# Side-chain changes in a minibinder against a Rho N-terminal domain protein

The target is a Rho termination factor N-terminal domain-containing protein, possibly just one domain of it.

Target sequence: MPVQAKHAINTGDYVYNPGDIISDLTVEEEQRLIRLGAAVVVGDDDKNNADDSLATALGVMTNADIEGYGKSIGLDFASKATKADMISDILASDADVNLELLSDEALRVMAIAEQLDVPENATREELIDILGE

Starting binder, 92 residues: GPKILLPKDPEELLVILNQSKEGLDIFVYELNDNGKIVNKILNTFPKIKFDSPKELIKLIESYIDKKKYDYIVKEDKYDDGFQVIFIIRKKQ

Predicted starting complex, target first:
Amino acid sequence: MPVQAKHAINTGDYVYNPGDIISDLTVEEEQRLIRLGAAVVVGDDDKNNADDSLATALGVMTNADIEGYGKSIGLDFASKATKADMISDILASDADVNLELLSDEALRVMAIAEQLDVPENATREELIDILGE
Amino acid sequence: GPKILLPKDPEELLVILNQSKEGLDIFVYELNDNGKIVNKILNTFPKIKFDSPKELIKLIESYIDKKKYDYIVKEDKYDDGFQVIFIIRKKQ
């Protein structure tokens, strides 16, 4: 099933540009790019825009913190789950975003990814207020 | 080492480097001087592994013109991999 790049994707052998339709990868490779948030199934645009900021925020957290986040919303991860696997499961859960479980860096990254005005020295409380609107 | 795709002359980069059993994935987010994301890049190298975060940090530092940019680096190590995060900003 073809996917559309949302990032520029450099594989070392080739560079896909944002918007490129990718059809020359295996299904497993395509699914991995979707799990990482770098691509979407063609025609599946609306859900992925909302998910980008949470995925970006979770990406800067440690694996242990991501696991804690997922467990707090009722997920149970396989012992060999990768960071990409855990993030994908959290996004697929459709649980409300829990800002209190994000690290300080994740909160800042999330606010930036949502294109909000973020003071350079914003405190954790200020970041949560900004993300809460 | 691998050739990493980075934006040309950025105001700010957030670089998230994850090494796992699936290889090395490097997410690059470029921010403009208003703090907005203007570019998103994934460098994905499934057959590349560094022995330590220190080696990966040295590689990324080789891409940074230290006359023009300040940066901070954070690292975290776990049993089967590690993460390195760079925040790179143009000097004021």

The target's site includes a strand from Ala8 to Asn10 and helical surfaces around Arg32, Leu36, Val60 and Ile112. All structures, and every verdict on binding, are computed rather than measured. Each variant alters the binder and is compared with its parent, the best design so far.

## p.Leu42Gln/p.Lys74Ala

Q: Binder Leu42, in strand 3, pairs its backbone with target Ala8 and Asn10 and touches Ala38. Binder Lys74, in strand 4, salt-bridges target Glu105. Is the p.Leu42Gln/p.Lys74Ala variant going to bind worse?

A: Yes, far worse by prediction, with no reliable pose. Burying a polar amide or losing the salt bridge could each be responsible.

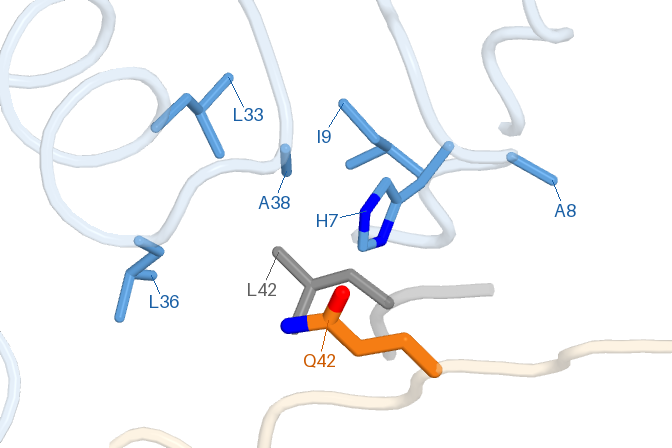
The p.Leu42Gln change laid onto the earlier pose, old side chain gray and new orange, with target residues including Ala8, Leu36 and Ala38 in blue. These views use one predicted model apiece and draw its polar contacts as dashes; some don't hold up in repeat predictions, and the text doesn't count them.

## p.Ile41Thr

Q: Binder Ile41, in strand 3, rests against target Ala8. Briefly: p.Ile41Thr and binding?

A: Little predicted effect, so isoleucine stays. Threonine still meets target Ala8, and its similar β-branched shape probably suits the strand.

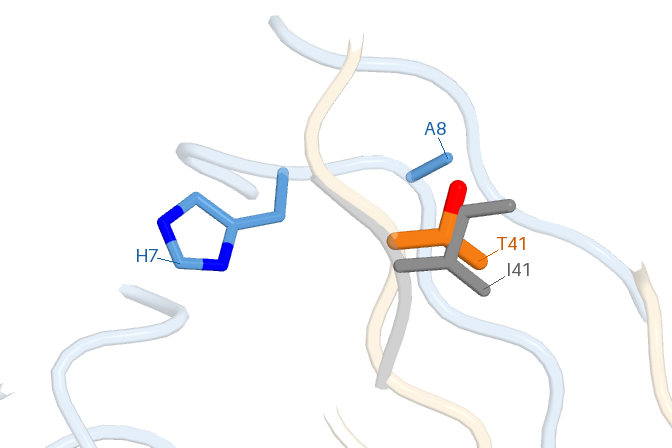
The p.Ile41Thr change beside target His7 and Ala8.

## p.Leu5Glu/p.Glu22Val

Q: In the binder's loops, Leu5 touches target Asn10 and Val15, while Glu22 salt-bridges target Arg32 and touches Thr82. Is p.Leu5Glu/p.Glu22Val tolerated without loss of affinity?

A: No, predicted affinity falls sharply, and no convincing complex emerges. Charging a nonpolar contact and removing a salt bridge are both plausible causes, inseparable here.

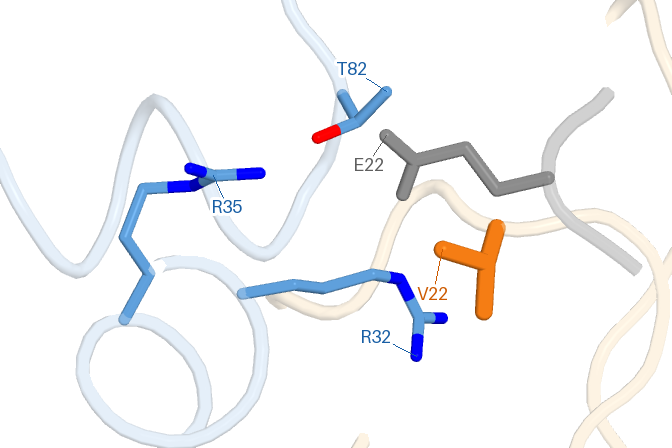
The p.Glu22Val change on the earlier pose, with target Arg32, Arg35 and Thr82.

## p.Thr44Tyr

Q: Binder Thr44, in strand 3, pairs with target Asn10, touches Thr11 and hydrogen-bonds to Arg32. Would p.Thr44Tyr bind less well than the best design so far?

A: No, about as well in the model, and threonine stays. Tyrosine keeps the pairing, reaches target Leu25, Glu29, Arg32, Leu33 and Leu36, and bonds to the Glu29 backbone. The cost of accommodating the ring may offset these contacts.

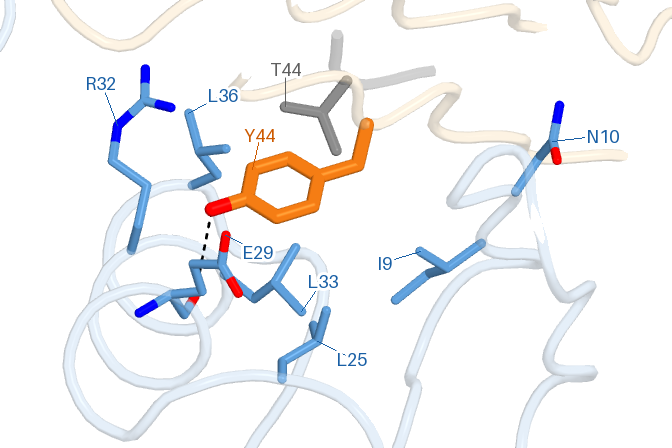
The p.Thr44Tyr change among target Asn10, Leu25, Glu29, Arg32, Leu33 and Leu36.

## p.Lys40Leu

Q: Binder Lys40, in strand 3, touches target His7, pairs with Ala8 and salt-bridges Asp52. Judge p.Lys40Leu: does binding drop?

A: Yes, computed binding drops steeply, leaving the pose uncertain. A branched, uncharged side chain probably suits this polar spot poorly.

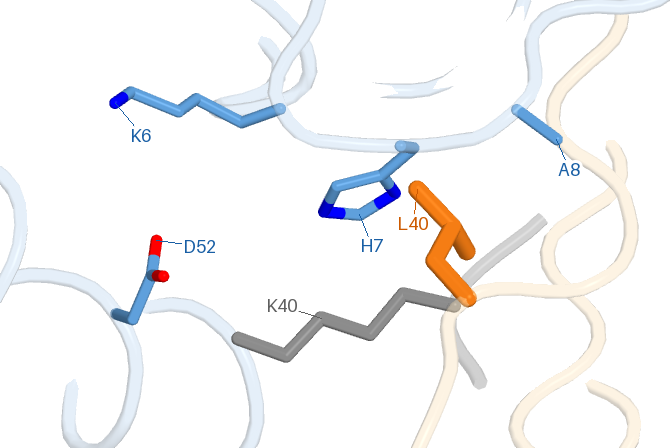
The p.Lys40Leu change on the earlier pose, with target His7, Ala8 and Asp52.

## p.Asp25Ile

Q: Binder Asp25, in strand 2, forms a salt bridge with target Arg32. After p.Asp25Ile, how well does this binder bind?

A: Much less well, the prediction suggests, and the binder cannot be placed reliably. Target Arg32 likely needs its negative partner here.

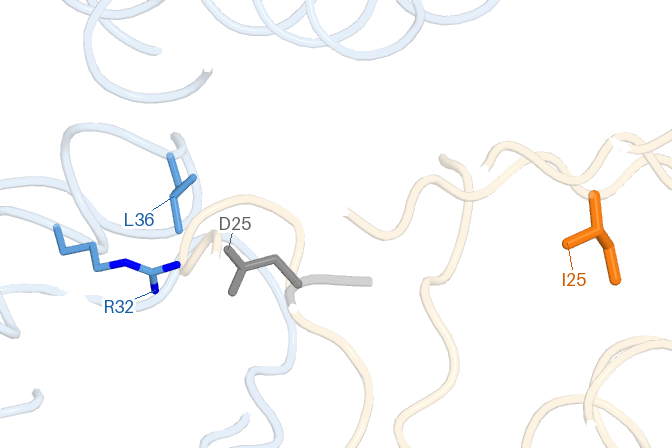
The p.Asp25Ile change on the earlier pose, with target Arg32 and Leu36.

## p.Lys36Pro

Q: Binder loop residue Lys36 lies against target Gln115 and hydrogen-bonds to its backbone. Is p.Lys36Pro going to bind worse?

A: Yes, it is predicted to bind far worse, with no trustworthy pose. Proline cannot donate that bond, and its rigid ring may distort the loop.

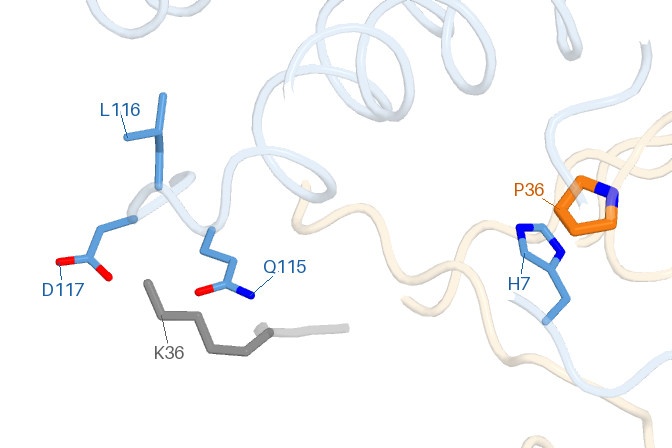
The p.Lys36Pro change on the earlier pose, with target Gln115, Leu116 and Asp117.

## p.Tyr78Leu

Q: Binder Tyr78, in strand 4, leans on target Asn63. In short, what does p.Tyr78Leu do to binding?

A: Essentially nothing in the model, so tyrosine remains. Leucine meets target Lys83 instead, suggesting that the aromatic ring is dispensable.

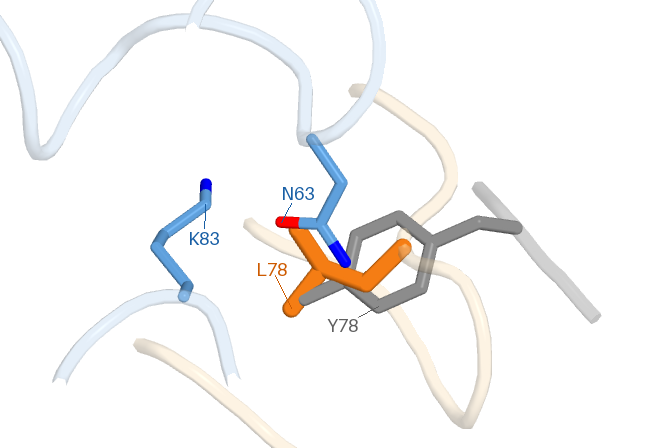
The p.Tyr78Leu change, with the old binder laid onto the new pose, near target Asn63 and Lys83.

## p.Ile37Gln

Q: Binder loop residue Ile37 sits against target Ile112 and Ala113. Is p.Ile37Gln tolerated without loss of affinity?

A: Yes, and predicted affinity even improves, so the change is carried forward. Glutamine only grazes target Ile112 and Gln115. Binder Tyr29 now reaches target Ile112, while binder Lys40 loses its backbone bond to target Ala8. The loop may settle differently, but the contacts do not clearly explain the gain.

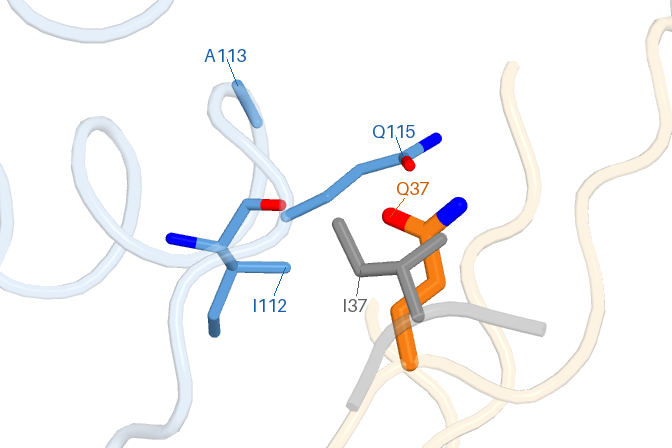
The p.Ile37Gln change beside target Ile112, Ala113 and Gln115.

## p.Leu42Ile

Q: Binder Leu42, still paired with the target strand, now touches target Leu36 and Ala38. Would p.Leu42Ile bind less well than the best design so far?

A: No, it is expected to bind better, and is kept. Isoleucine retains the pairing and target Ala38, while binder Thr44 gains contact with target Leu36 and binder Glu22 salt-bridges target Arg35. Its β-branching may steady the strand.

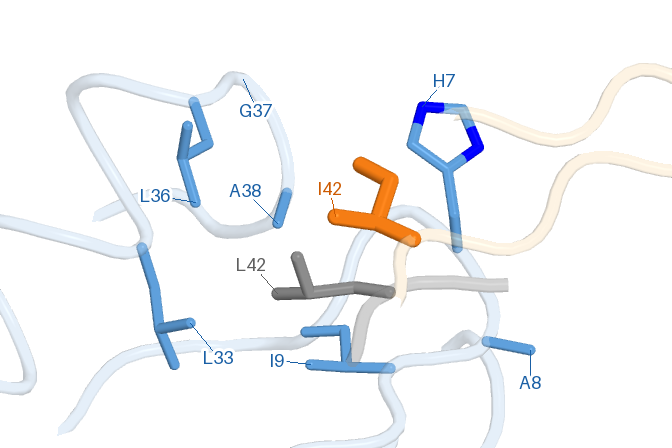
The p.Leu42Ile change among target Ala8, Ile9, Leu36 and Ala38.

## p.Ile42His

Q: Binder Ile42 pairs with target Ala8 and Asn10 and contacts Ala38. Judge p.Ile42His: does binding drop?

A: Yes, modelled binding drops heavily. Histidine keeps those contacts, but binder Asp25 and Thr44 both lose target Leu36. This nonpolar hollow seems to disfavor polar groups, which would also fit the earlier glutamine variant.

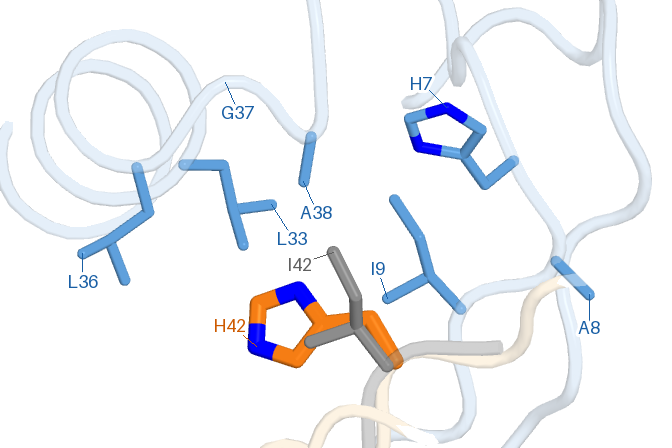
The p.Ile42His change among target Ala8, Ile9, Leu36 and Ala38.

## p.Leu14Phe

Q: Binder Leu14, in strand 1, now only brushes target Val109 and Ile112. After p.Leu14Phe, how well does this binder bind?

A: About as well as before, by prediction, so the variant is set aside. The larger ring sits against both target residues, but that alone apparently adds little.

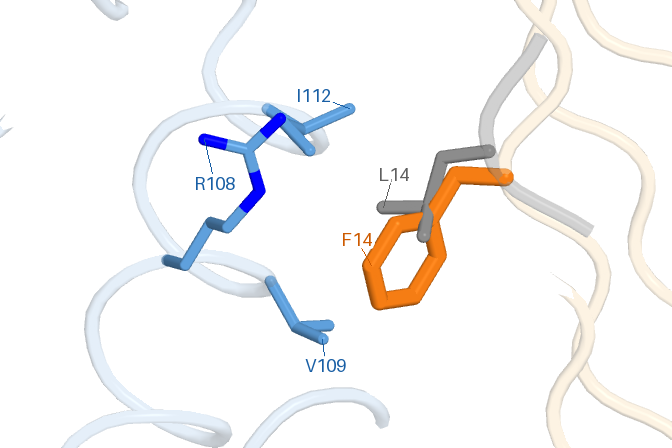
The p.Leu14Phe change beside target Arg108, Val109 and Ile112.

## p.Glu12Gln/p.Arg89Glu

Q: Binder Glu12, in strand 1, salt-bridges target Arg108. Binder Arg89, in strand 5, lies near that same positive charge and salt-bridges target Glu120. Is p.Glu12Gln/p.Arg89Glu going to bind worse?

A: No, about equally in the model, and neither change is kept. Binder Gln12 has no lasting target contact, and binder Glu89 faces the like charge of target Glu120. The lost bridges may be worth little, perhaps because water screens them.

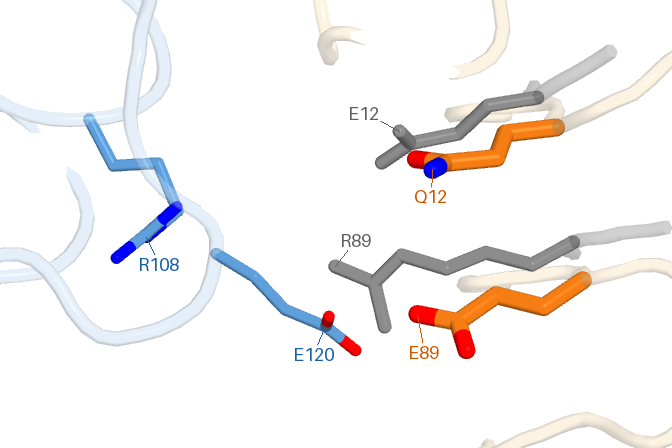
The p.Glu12Gln/p.Arg89Glu changes with target Arg108 and Glu120.

## p.Leu14Phe/p.Lys36Arg

Q: Binder Leu14 skims target Val109 and Ile112, and binder Lys36 now hardly reaches target Gln115, Leu116 and Asp117. Briefly: p.Leu14Phe/p.Lys36Arg and binding?

A: Predicted binding improves greatly, and both changes are carried forward. Binder Phe14 rests on target Val109 and Ile112. Binder Arg36 bonds to the target Gln115 backbone, lies along Leu116 and salt-bridges Asp117. Nearby, binder Asn34 and Gln37 gain hydrogen bonds to the backbones of target Val118 and Ile112, respectively.

Since p.Leu14Phe alone was neutral, arginine probably matters, its broad guanidinium group anchoring the loop. It is not tested alone, however, and may need the phenylalanine.

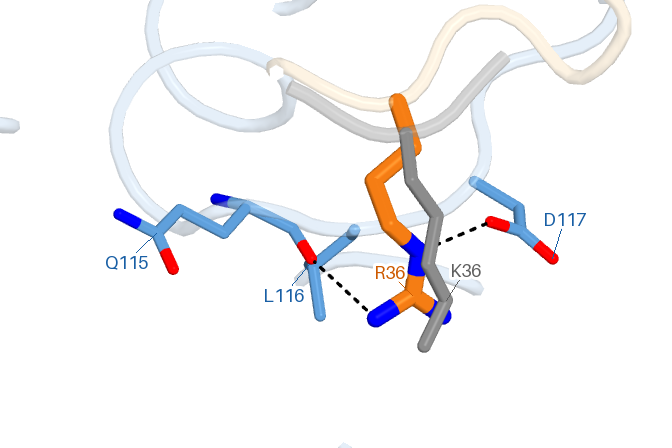
The p.Lys36Arg change beside target Gln115, Leu116 and Asp117.

## p.Gln83Asn

Q: Binder Gln83, in strand 5, hydrogen-bonds to the target Gly59 backbone. Is p.Gln83Asn tolerated without loss of affinity?

A: No, much computed affinity is lost. Asparagine keeps the bond, but binder Arg36 loses target Leu116, and binder Gln37 its bond to target Ile112. The shorter side chain may shift the binder at that loop's expense.

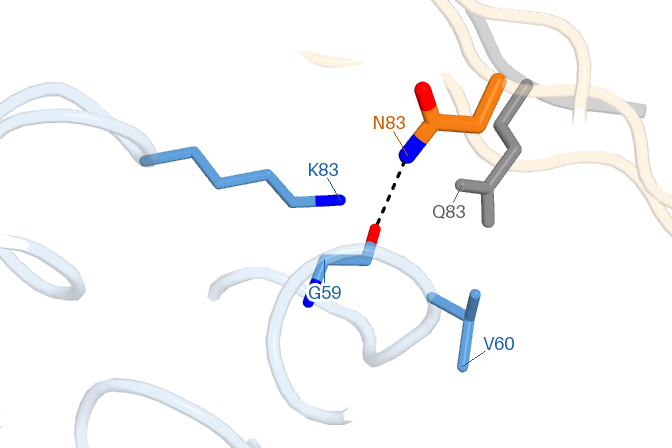
The p.Gln83Asn change near target Gly59, Val60 and Lys83.

## p.Asp33Glu

Q: Binder loop residue Asp33 has no persistent target contact. Would p.Asp33Glu bind less well than the best design so far?

A: No, it is predicted to bind about as well, and aspartate stays. Glutamate keeps the charge and likewise finds no partner, which probably explains the tie.

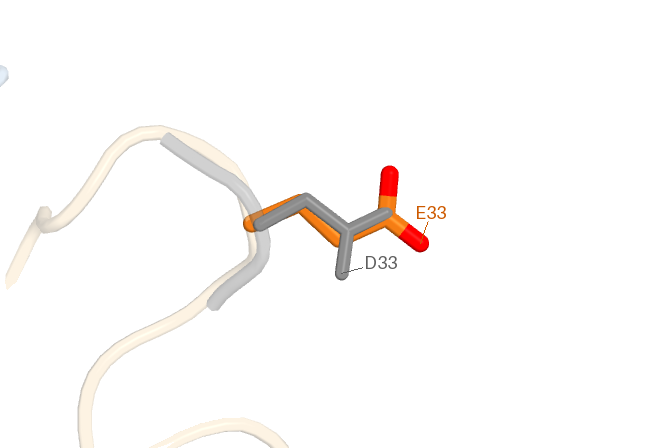
The p.Asp33Glu change, with no target residue close enough to draw.

## p.Lys40Met

Q: Binder Lys40 now contacts only target His7. Judge p.Lys40Met: does binding drop?

A: Yes, it drops in the model. Methionine touches target His7 and restores backbone pairing with Ala8, while binder Arg36 loses target Leu116. Both nonpolar replacements here fare poorly, so lysine's charge may help even without a steady salt bridge.

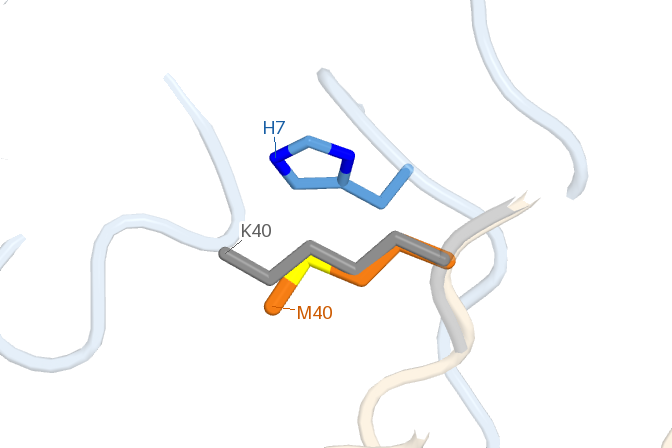
The p.Lys40Met change beside target His7.

## The final design

The best design overall carries p.Leu14Phe/p.Lys36Arg/p.Ile37Gln/p.Leu42Ile. It is predicted to bind far better than the starting binder, with a confidently modelled interface.

Final sequence: GPKILLPKDPEELFVILNQSKEGLDIFVYELNDNGRQVNKIINTFPKIKFDSPKELIKLIESYIDKKKYDYIVKEDKYDDGFQVIFIIRKKQ

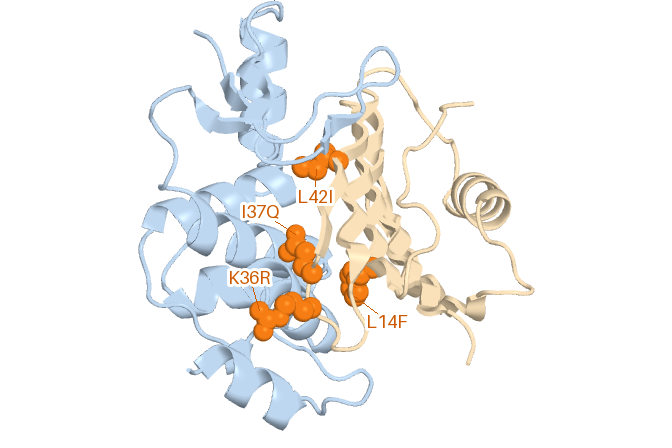
The final complex, target pale blue and binder pale orange, with side chains that differ from the start as orange spheres.

## What this target wants

The predictions favor a binder strand paired with target Ala8 and Asn10, with an aliphatic side chain, preferably isoleucine, at binder position 42 and lysine at 40. They also favor binder Arg36 toward target Asp117, together with binder Phe14 against target Val109 and Ile112, and glutamine at binder position 37. Binder Asp25 appears to supply the charge that target Arg32 needs, and binder Gln83 the length that suits target Gly59.

They argue against histidine, and possibly glutamine, at binder position 42, nonpolar replacements at 25 or 40, proline at 36 and a shorter amide at 83. Binder positions 33, 41, 44 and 78, and 12 with 89, tolerate the changes tried without benefit. Extra contacts alone do not ensure better predicted binding.